The starting design is an antibody Fv, modelled against a largely helical face of an HTH rpiR-type domain-containing protein from Spiroplasma. The target sequence may be a single domain of that protein.

Target: MQIEKNIIKKLEEIVLINDKTVKVVIAKTILNLLKDRDDFIINDVANIYFTSVSSITKFCKNLGFAGWKEFYAFLKTEKRRQLY

Starting design: VH: EVQLVESGGGLVQPGGSLRLSCAASGFTFSYYSMNWVRQAPGKGLEWVGEIRSSTHSYTTHYAESVKGRFTISRDDSKNSLYLQMNSLKTEDTAVYYCARLGEFVPGLDDPEYGEGPWGQGTTVTVSS VL: DIVMTQTPLSLSVTPGQPASISCKSSQSLPLWLALASLNWVLQKPGQSPQRLIYELYNLASGVPDRFSGSGSGTDFTLKISRVEAEDVGVYYCMQTLTNTTFGQGTKLEIK

Folding the sequences together gives this model.
Amino acid sequence: MQIEKNIIKKLEEIVLINDKTVKVVIAKTILNLLKDRDDFIINDVANIYFTSVSSITKFCKNLGFAGWKEFYAFLKTEKRRQLY
Amino acid sequence: EVQLVESGGGLVQPGGSLRLSCAASGFTFSYYSMNWVRQAPGKGLEWVGEIRSSTHSYTTHYAESVKGRFTISRDDSKNSLYLQMNSLKTEDTAVYYCARLGEFVPGLDDPEYGEGPWGQGTTVTVSS
Amino acid sequence: DIVMTQTPLSLSVTPGQPASISCKSSQSLPLWLALASLNWVLQKPGQSPQRLIYELYNLASGVPDRFSGSGSGTDFTLKISRVEAEDVGVYYCMQTLTNTTFGQGTKLEIK
């Protein structure tokens, strides 16, 4: 059973801070990948920003997820709901 | 300093061909989708087409008005974007700009990350 | 293709007064898509187009904070809180979600 987490809204709120902090850049990177690709992995995010996988895992945990896998599963579900 | 410089414009007869070039500097050209935009005299901006980066297999897209007549290419080793225009029509008369219209890309040491810049344009006149 | 429709197409403003330009998209752009794909371009008289606002809200370098962008869904707005003589030109909204499309342009003039 999937639980709504309002991830896209949380990412929007982070992007709207509009500073150059790591979390804002990660959130922008994730939203751009979500726009441009049907599927992507944590390394795609890390490579675009030139940051570590651990930084992105920490970002996911700070949003209340166990890690990237859980975060991404909810994120994809929310994208489908907004587009279809 | 980020710069885009178009060249190759000129006067050509209908049915003719022309090749435009755009030299890029001051950013990592290979990371970005690149675009051609044109502006007919006294008119608004019209997107002509794009070529995406190698990460997206250099996929191209074109406005319907130029599809089949224009071909966009790039040479990342020369930081250059090209527009081959064939079967030119009088309605192709315009100033042609190359532009970076906004792909977010790795390597954020780019001094003007995000959308922009635009070139100064090169004029194409298609007339008898 | 997503059609971008601007209103008004021409705007004459007394210096120091606010101005507002509307841009409507033919398809809904929820906020997260607009944050990645909705932009404003300014073409001053006799010049090349230049970046004004990118990623919906961000002012390009050198753009004063009297400019602001907003919107989501189908409705997007560029506001100038106090118009100055240097603001004359043609303003275009632009989307890059699909094939790039521009609005028709809004010519801003000083009364």

Every outcome here is computed from the interface of a predicted structure, and nothing is measured. HC and LC mark the binder's heavy and light chains, and numbering runs sequentially along each chain, without an antibody numbering scheme.

CDR-L1 lies against the target's helices. LC Trp32 sits among target Ile8, Glu12, Leu31, Leu34, Lys35 and Lys79, while LC Leu31 and Leu35 rest on target Glu12. LC Leu33, Ala36 and Leu97 gather around target Lys35. CDR-L2 meets target Leu16, Asn18 and Lys28, and CDR-H3 reaches target Asn32 and Ile48. Each round is compared with the baseline, the best design up to that point.

## Round 1: LC position 32

LC p.Trp32Tyr, in CDR-L1, is predicted to be deleterious. Besides packing against aliphatic side chains, the tryptophan makes a hydrogen bond to target Gln82 and a backbone hydrogen bond to target Glu12. The variant cannot be placed reliably, so its contacts are unknown. Tyrosine is still aromatic, but its smaller ring probably cannot cover the surface that the indole spans. The baseline keeps tryptophan.

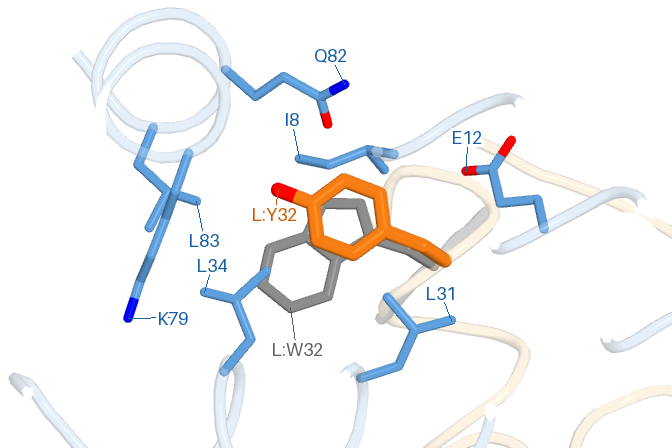
LC p.Trp32Tyr overlaid on the earlier pose, with the old side chain gray, the new one orange, and target residues including Ile8, Leu31 and Leu34 blue. These views use one predicted model apiece and draw its polar contacts as dashes; the text counts only contacts that most of the models share.

## Round 2: LC position 33

Next along the loop, LC p.Leu33Asp is predicted to be deleterious and is set aside. Leucine lies against target Lys35, whereas the aspartate variant has no dependable pose. An acid beside a lysine can look attractive, but much of a lysine side chain is hydrocarbon, and nonpolar contact with that stem may matter more here.

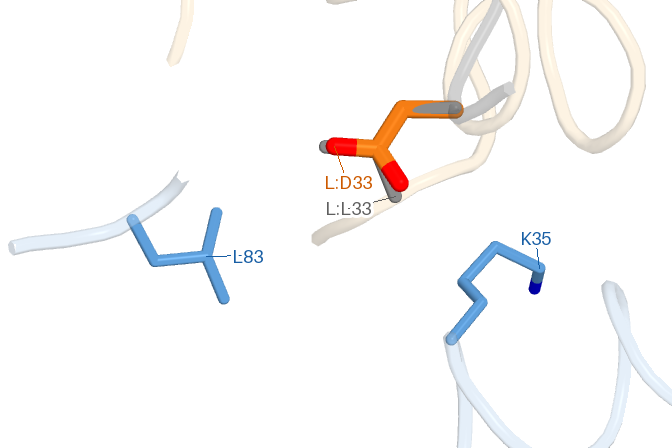
LC p.Leu33Asp overlaid on the earlier pose, beside target Lys35 and Leu83.

## Round 3: LC position 58

In CDR-L2, LC p.Asn58Tyr is predicted to be deleterious. The asparagine hydrogen-bonds to target Asn18, a loop residue, and with tyrosine the docking becomes uncertain. A long, rigid ring plausibly cannot offer a polar group where the short amide does. Asparagine stays.

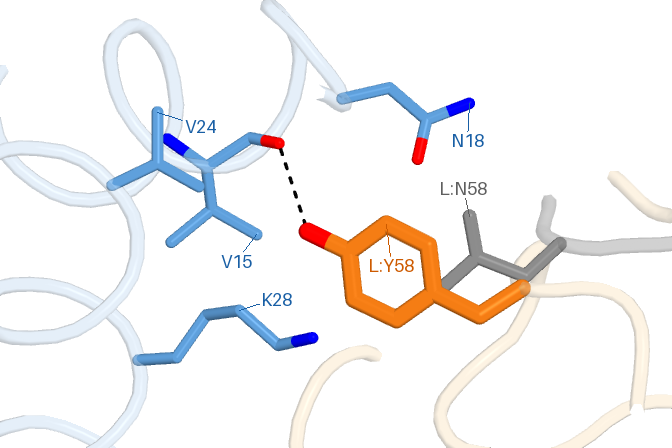
LC p.Asn58Tyr with target Val15, Asn18, Val24 and Lys28.

## Round 4: LC position 36

LC p.Ala36Ile, in CDR-L1, is predicted to be beneficial and enters the baseline. Alanine reaches only target Lys35, while isoleucine also meets target Leu31 and Asn32, suggesting that it fills spare room against the helix.

The interface shifts elsewhere too. HC Arg52 gains a salt bridge to target Asp36, while HC Phe104 and Pro106 lose their packing against target Asn32 and Ile48, respectively. The benefit may therefore be only partly local.

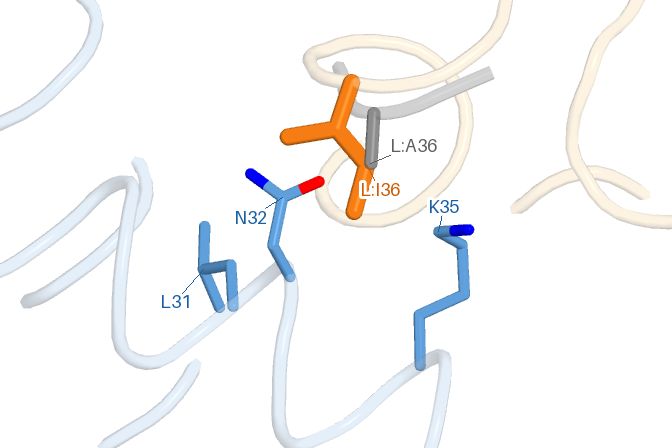
LC p.Ala36Ile with target Leu31, Asn32 and Lys35.

## Round 5: LC position 36

At the same site, LC p.Ile36Tyr is predicted to be deleterious. Isoleucine's contacts with target Leu31, Asn32 and Lys35 give way to a complex too uncertain to interpret. Taken with alanine, this suggests a space that suits a medium aliphatic group better than a methyl or a bulky phenol. Isoleucine remains.

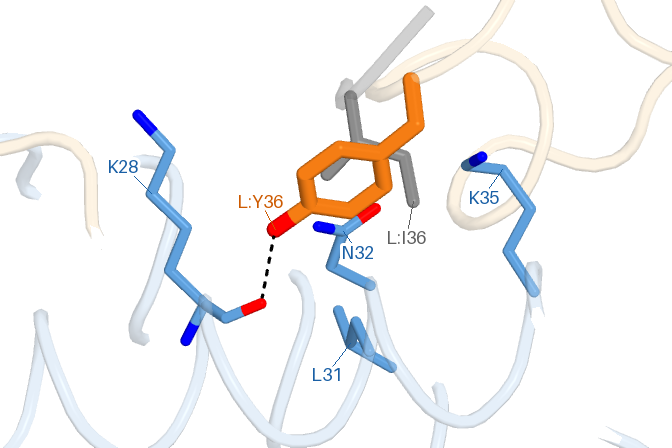
LC p.Ile36Tyr with target Lys28, Leu31, Asn32 and Lys35.

## Round 6: LC position 35

The CDR-L1 replacement LC p.Leu35Arg is predicted to be strongly deleterious. In the baseline, leucine nestles against target Glu12 and Leu16; with arginine, no trustworthy arrangement emerges. Although arginine could in principle pair with the glutamate, it probably disrupts close nonpolar packing and puts a charge where water has little access. Leucine is retained.

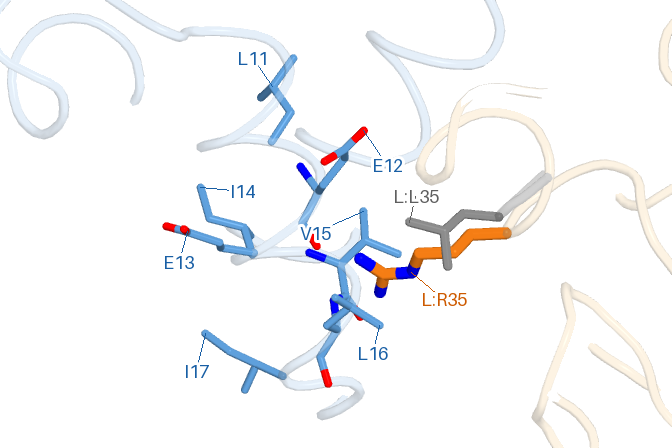
LC p.Leu35Arg overlaid on the earlier pose, near target Glu12, Val15 and Leu16.

## Round 7: HC positions 55 and 112

Together, HC p.Thr55Ile in CDR-H2 and HC p.Glu112His in CDR-H3 are predicted to be beneficial, and both are carried forward. Threonine only grazes target Arg37 and Ile48, whereas isoleucine settles against target Ile48, a natural hydrophobic partner. HC position 112 has no lasting target contact before or after. Elsewhere, HC Leu108 picks up target Lys20. The new packing is a plausible explanation, but neither replacement is tested alone, so neither can take the credit.

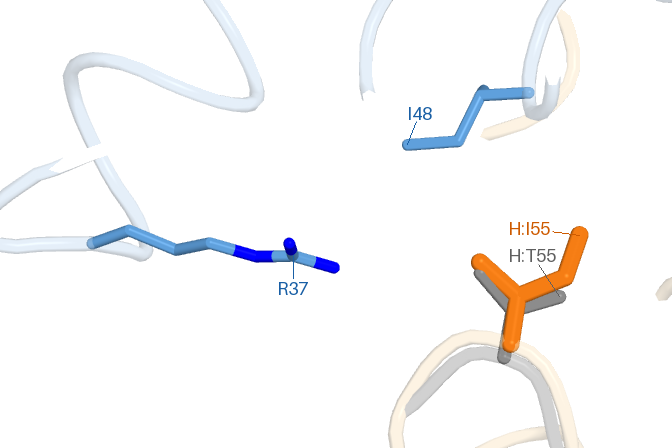
HC p.Thr55Ile with target Arg37 and Ile48.

## Round 8: HC position 52

HC p.Arg52Leu, in CDR-H2, is predicted to be deleterious. Arginine forms a salt bridge with target Asp36, while the shorter, uncharged leucine finds no consistent partner. HC Leu108 also leaves target Lys20. Loss of the charge pair is the likely cause, and the baseline is unchanged.

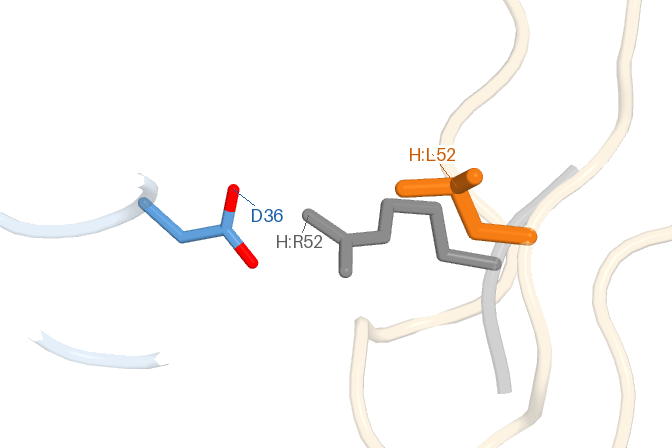
HC p.Arg52Leu with target Asp36.

## Round 9: HC position 52

An aromatic replacement there, HC p.Arg52Tyr, is predicted to be deleterious as well. Tyrosine merely brushes target Asp36, although HC His56 now packs against that residue. Both rounds at this position suggest that the aspartate is best met by a positive charge, and arginine stays.

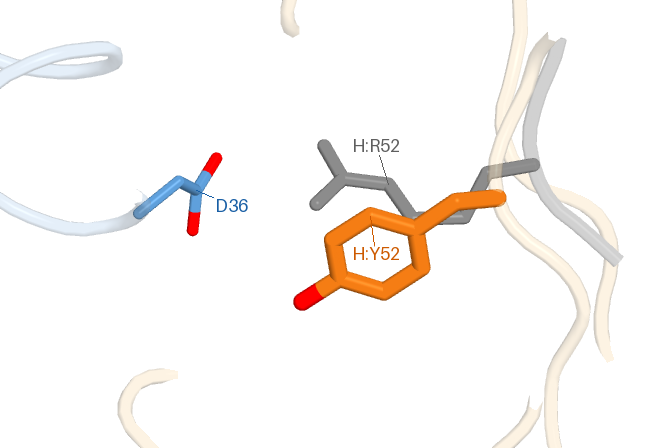
HC p.Arg52Tyr with target Asp36.

## Round 10: LC position 97

In CDR-L3, LC p.Leu97Val is predicted to be strongly beneficial and joins the baseline. Leucine packs against target Lys35, which the shorter valine hardly reaches. However, the backbone of neighbouring LC Thr96 gains a hydrogen bond to that lysine. Trimming the side chain may let the loop backbone and the lysine's amino group approach each other. HC Leu108 loses its contact with target Lys20, which therefore seems dispensable.

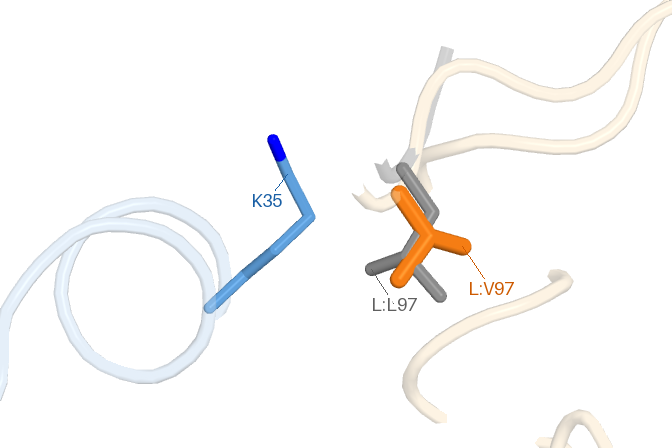
LC p.Leu97Val with target Lys35.

## Round 11: HC position 113 and LC position 57

The pairing of HC p.Tyr113Leu in CDR-H3 with LC p.Tyr57Phe in CDR-L2 is predicted to be neutral. The HC replacement gives up a glancing contact with target Lys28. The LC phenylalanine keeps tyrosine's packing against target Leu16 and adds target Asn18. Both changes may be minor, or they may cancel. Neither is kept.

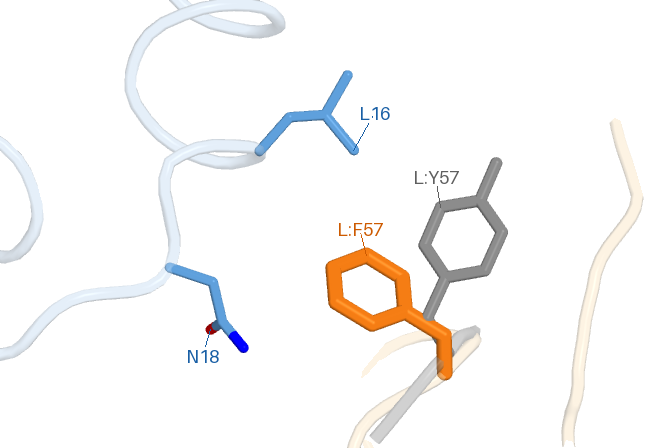
LC p.Tyr57Phe with target Leu16 and Asn18.

## Round 12: HC position 105 and LC position 55

Combining HC p.Val105Tyr in CDR-H3 with LC p.Glu55Tyr in CDR-L2 is predicted to be strongly deleterious. HC position 105 switches from target Thr29 to Ile48, and LC position 55 trades its salt bridge with target Lys28 for a hydrogen bond to target Asn32.

Other contacts appear: HC Leu108 meets target Tyr49, and LC Tyr57 packs against target Asn18 and hydrogen-bonds to the backbone of target Val15. These do not compensate. The lost charge pair, the added bulk or both could be responsible, and the baseline stands.

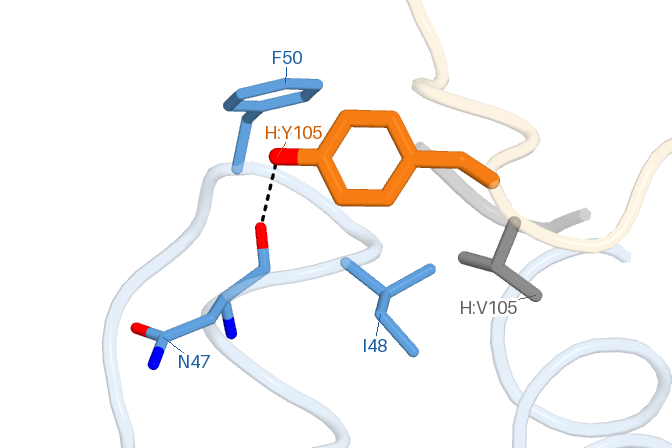
HC p.Val105Tyr with the old binder overlaid on the new pose, beside target Asn47, Ile48 and Phe50.

## Round 13: LC position 58

LC p.Asn58Gln is predicted to be neutral, so asparagine remains. Glutamine preserves the hydrogen bond to target Asn18, and HC Pro106 gains contact with target Tyr49. Set beside round 3, this suggests that the site accepts an amide of either length more readily than an aromatic ring.

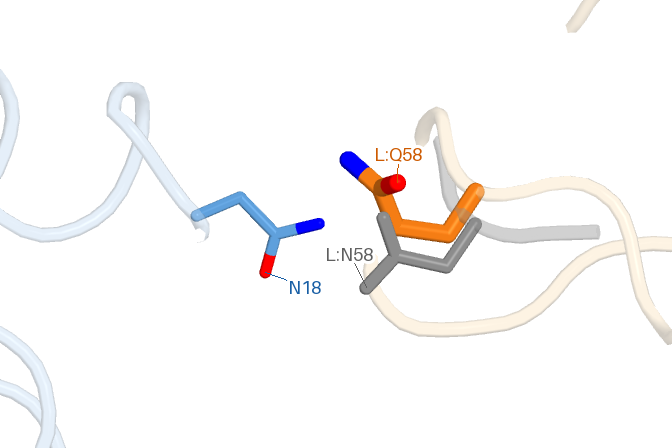
LC p.Asn58Gln with target Asn18.

## Round 14: LC position 36

Repeated on the current baseline, LC p.Ile36Tyr is predicted to be strongly deleterious. Isoleucine still fits against target Leu31, Asn32 and Lys35, and the tyrosine variant again lacks a reliable placement. Crowding remains a reasonable inference, though the contacts do not explain why the penalty exceeds that of round 5. Isoleucine is kept.

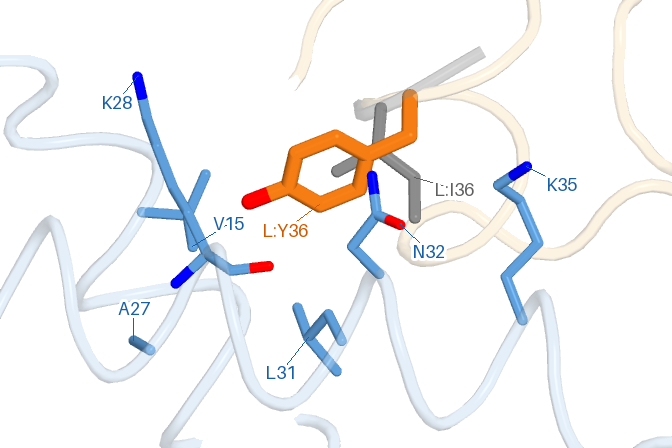
LC p.Ile36Tyr amid target residues including Lys28, Leu31, Asn32 and Lys35.

## Round 15: HC position 104

In CDR-H3, HC p.Phe104Thr is predicted to be neutral and is not adopted. Phenylalanine lies across target Asn32 and Ile48, while threonine only skims the latter. The contacts do not show why losing this packing makes so little difference.

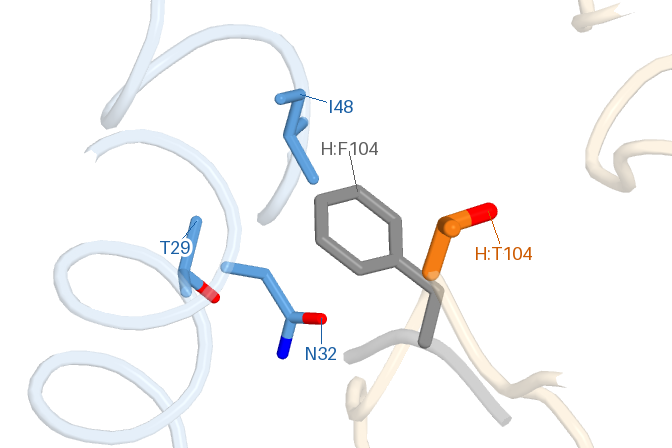
HC p.Phe104Thr with target Thr29, Asn32 and Ile48.

## The resulting design

The best design of the series is the baseline set in round 10, carrying HC p.Thr55Ile, HC p.Glu112His, LC p.Ala36Ile and LC p.Leu97Val. It ranks far above the start, and its interface is predicted with confidence.

Final design: VH: EVQLVESGGGLVQPGGSLRLSCAASGFTFSYYSMNWVRQAPGKGLEWVGEIRSSIHSYTTHYAESVKGRFTISRDDSKNSLYLQMNSLKTEDTAVYYCARLGEFVPGLDDPHYGEGPWGQGTTVTVSS VL: DIVMTQTPLSLSVTPGQPASISCKSSQSLPLWLALISLNWVLQKPGQSPQRLIYELYNLASGVPDRFSGSGSGTDFTLKISRVEAEDVGVYYCMQTVTNTTFGQGTKLEIK

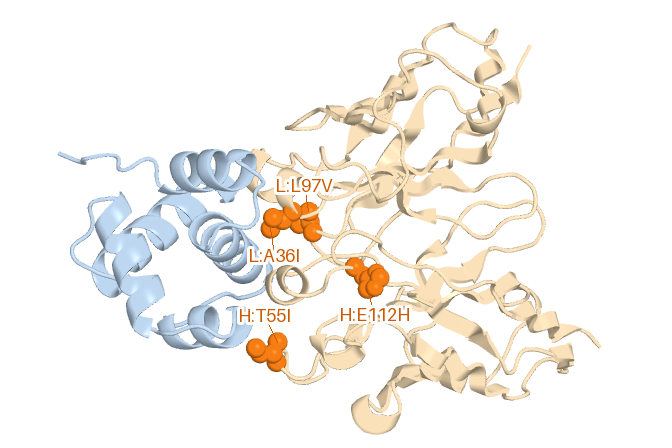
The whole final complex, with the target pale blue, the binder pale orange and the side chains that differ from the start as orange spheres.

Against this target, the predictions favor a hydrophobic CDR-L1 lying on the helices: tryptophan at LC 32, leucines at LC 33 and 35, and isoleucine at LC 36. Nearby, they prefer the compact valine at LC 97, with the backbone of LC Thr96 bonding to target Lys35.

Around that core they favor matched polar partners: HC Arg52 for target Asp36, an amide at LC 58 for target Asn18, and probably LC Glu55 for target Lys28. The case for that glutamate, like that for HC Ile55 against target Ile48, rests on paired replacements. HC 104 appears more tolerant.

The predictions argue against charges at LC 33 or 35, tyrosine at LC 32, 36 or 58, removing the positive charge at HC 52, and placing tyrosines at HC 105 and LC 55 together.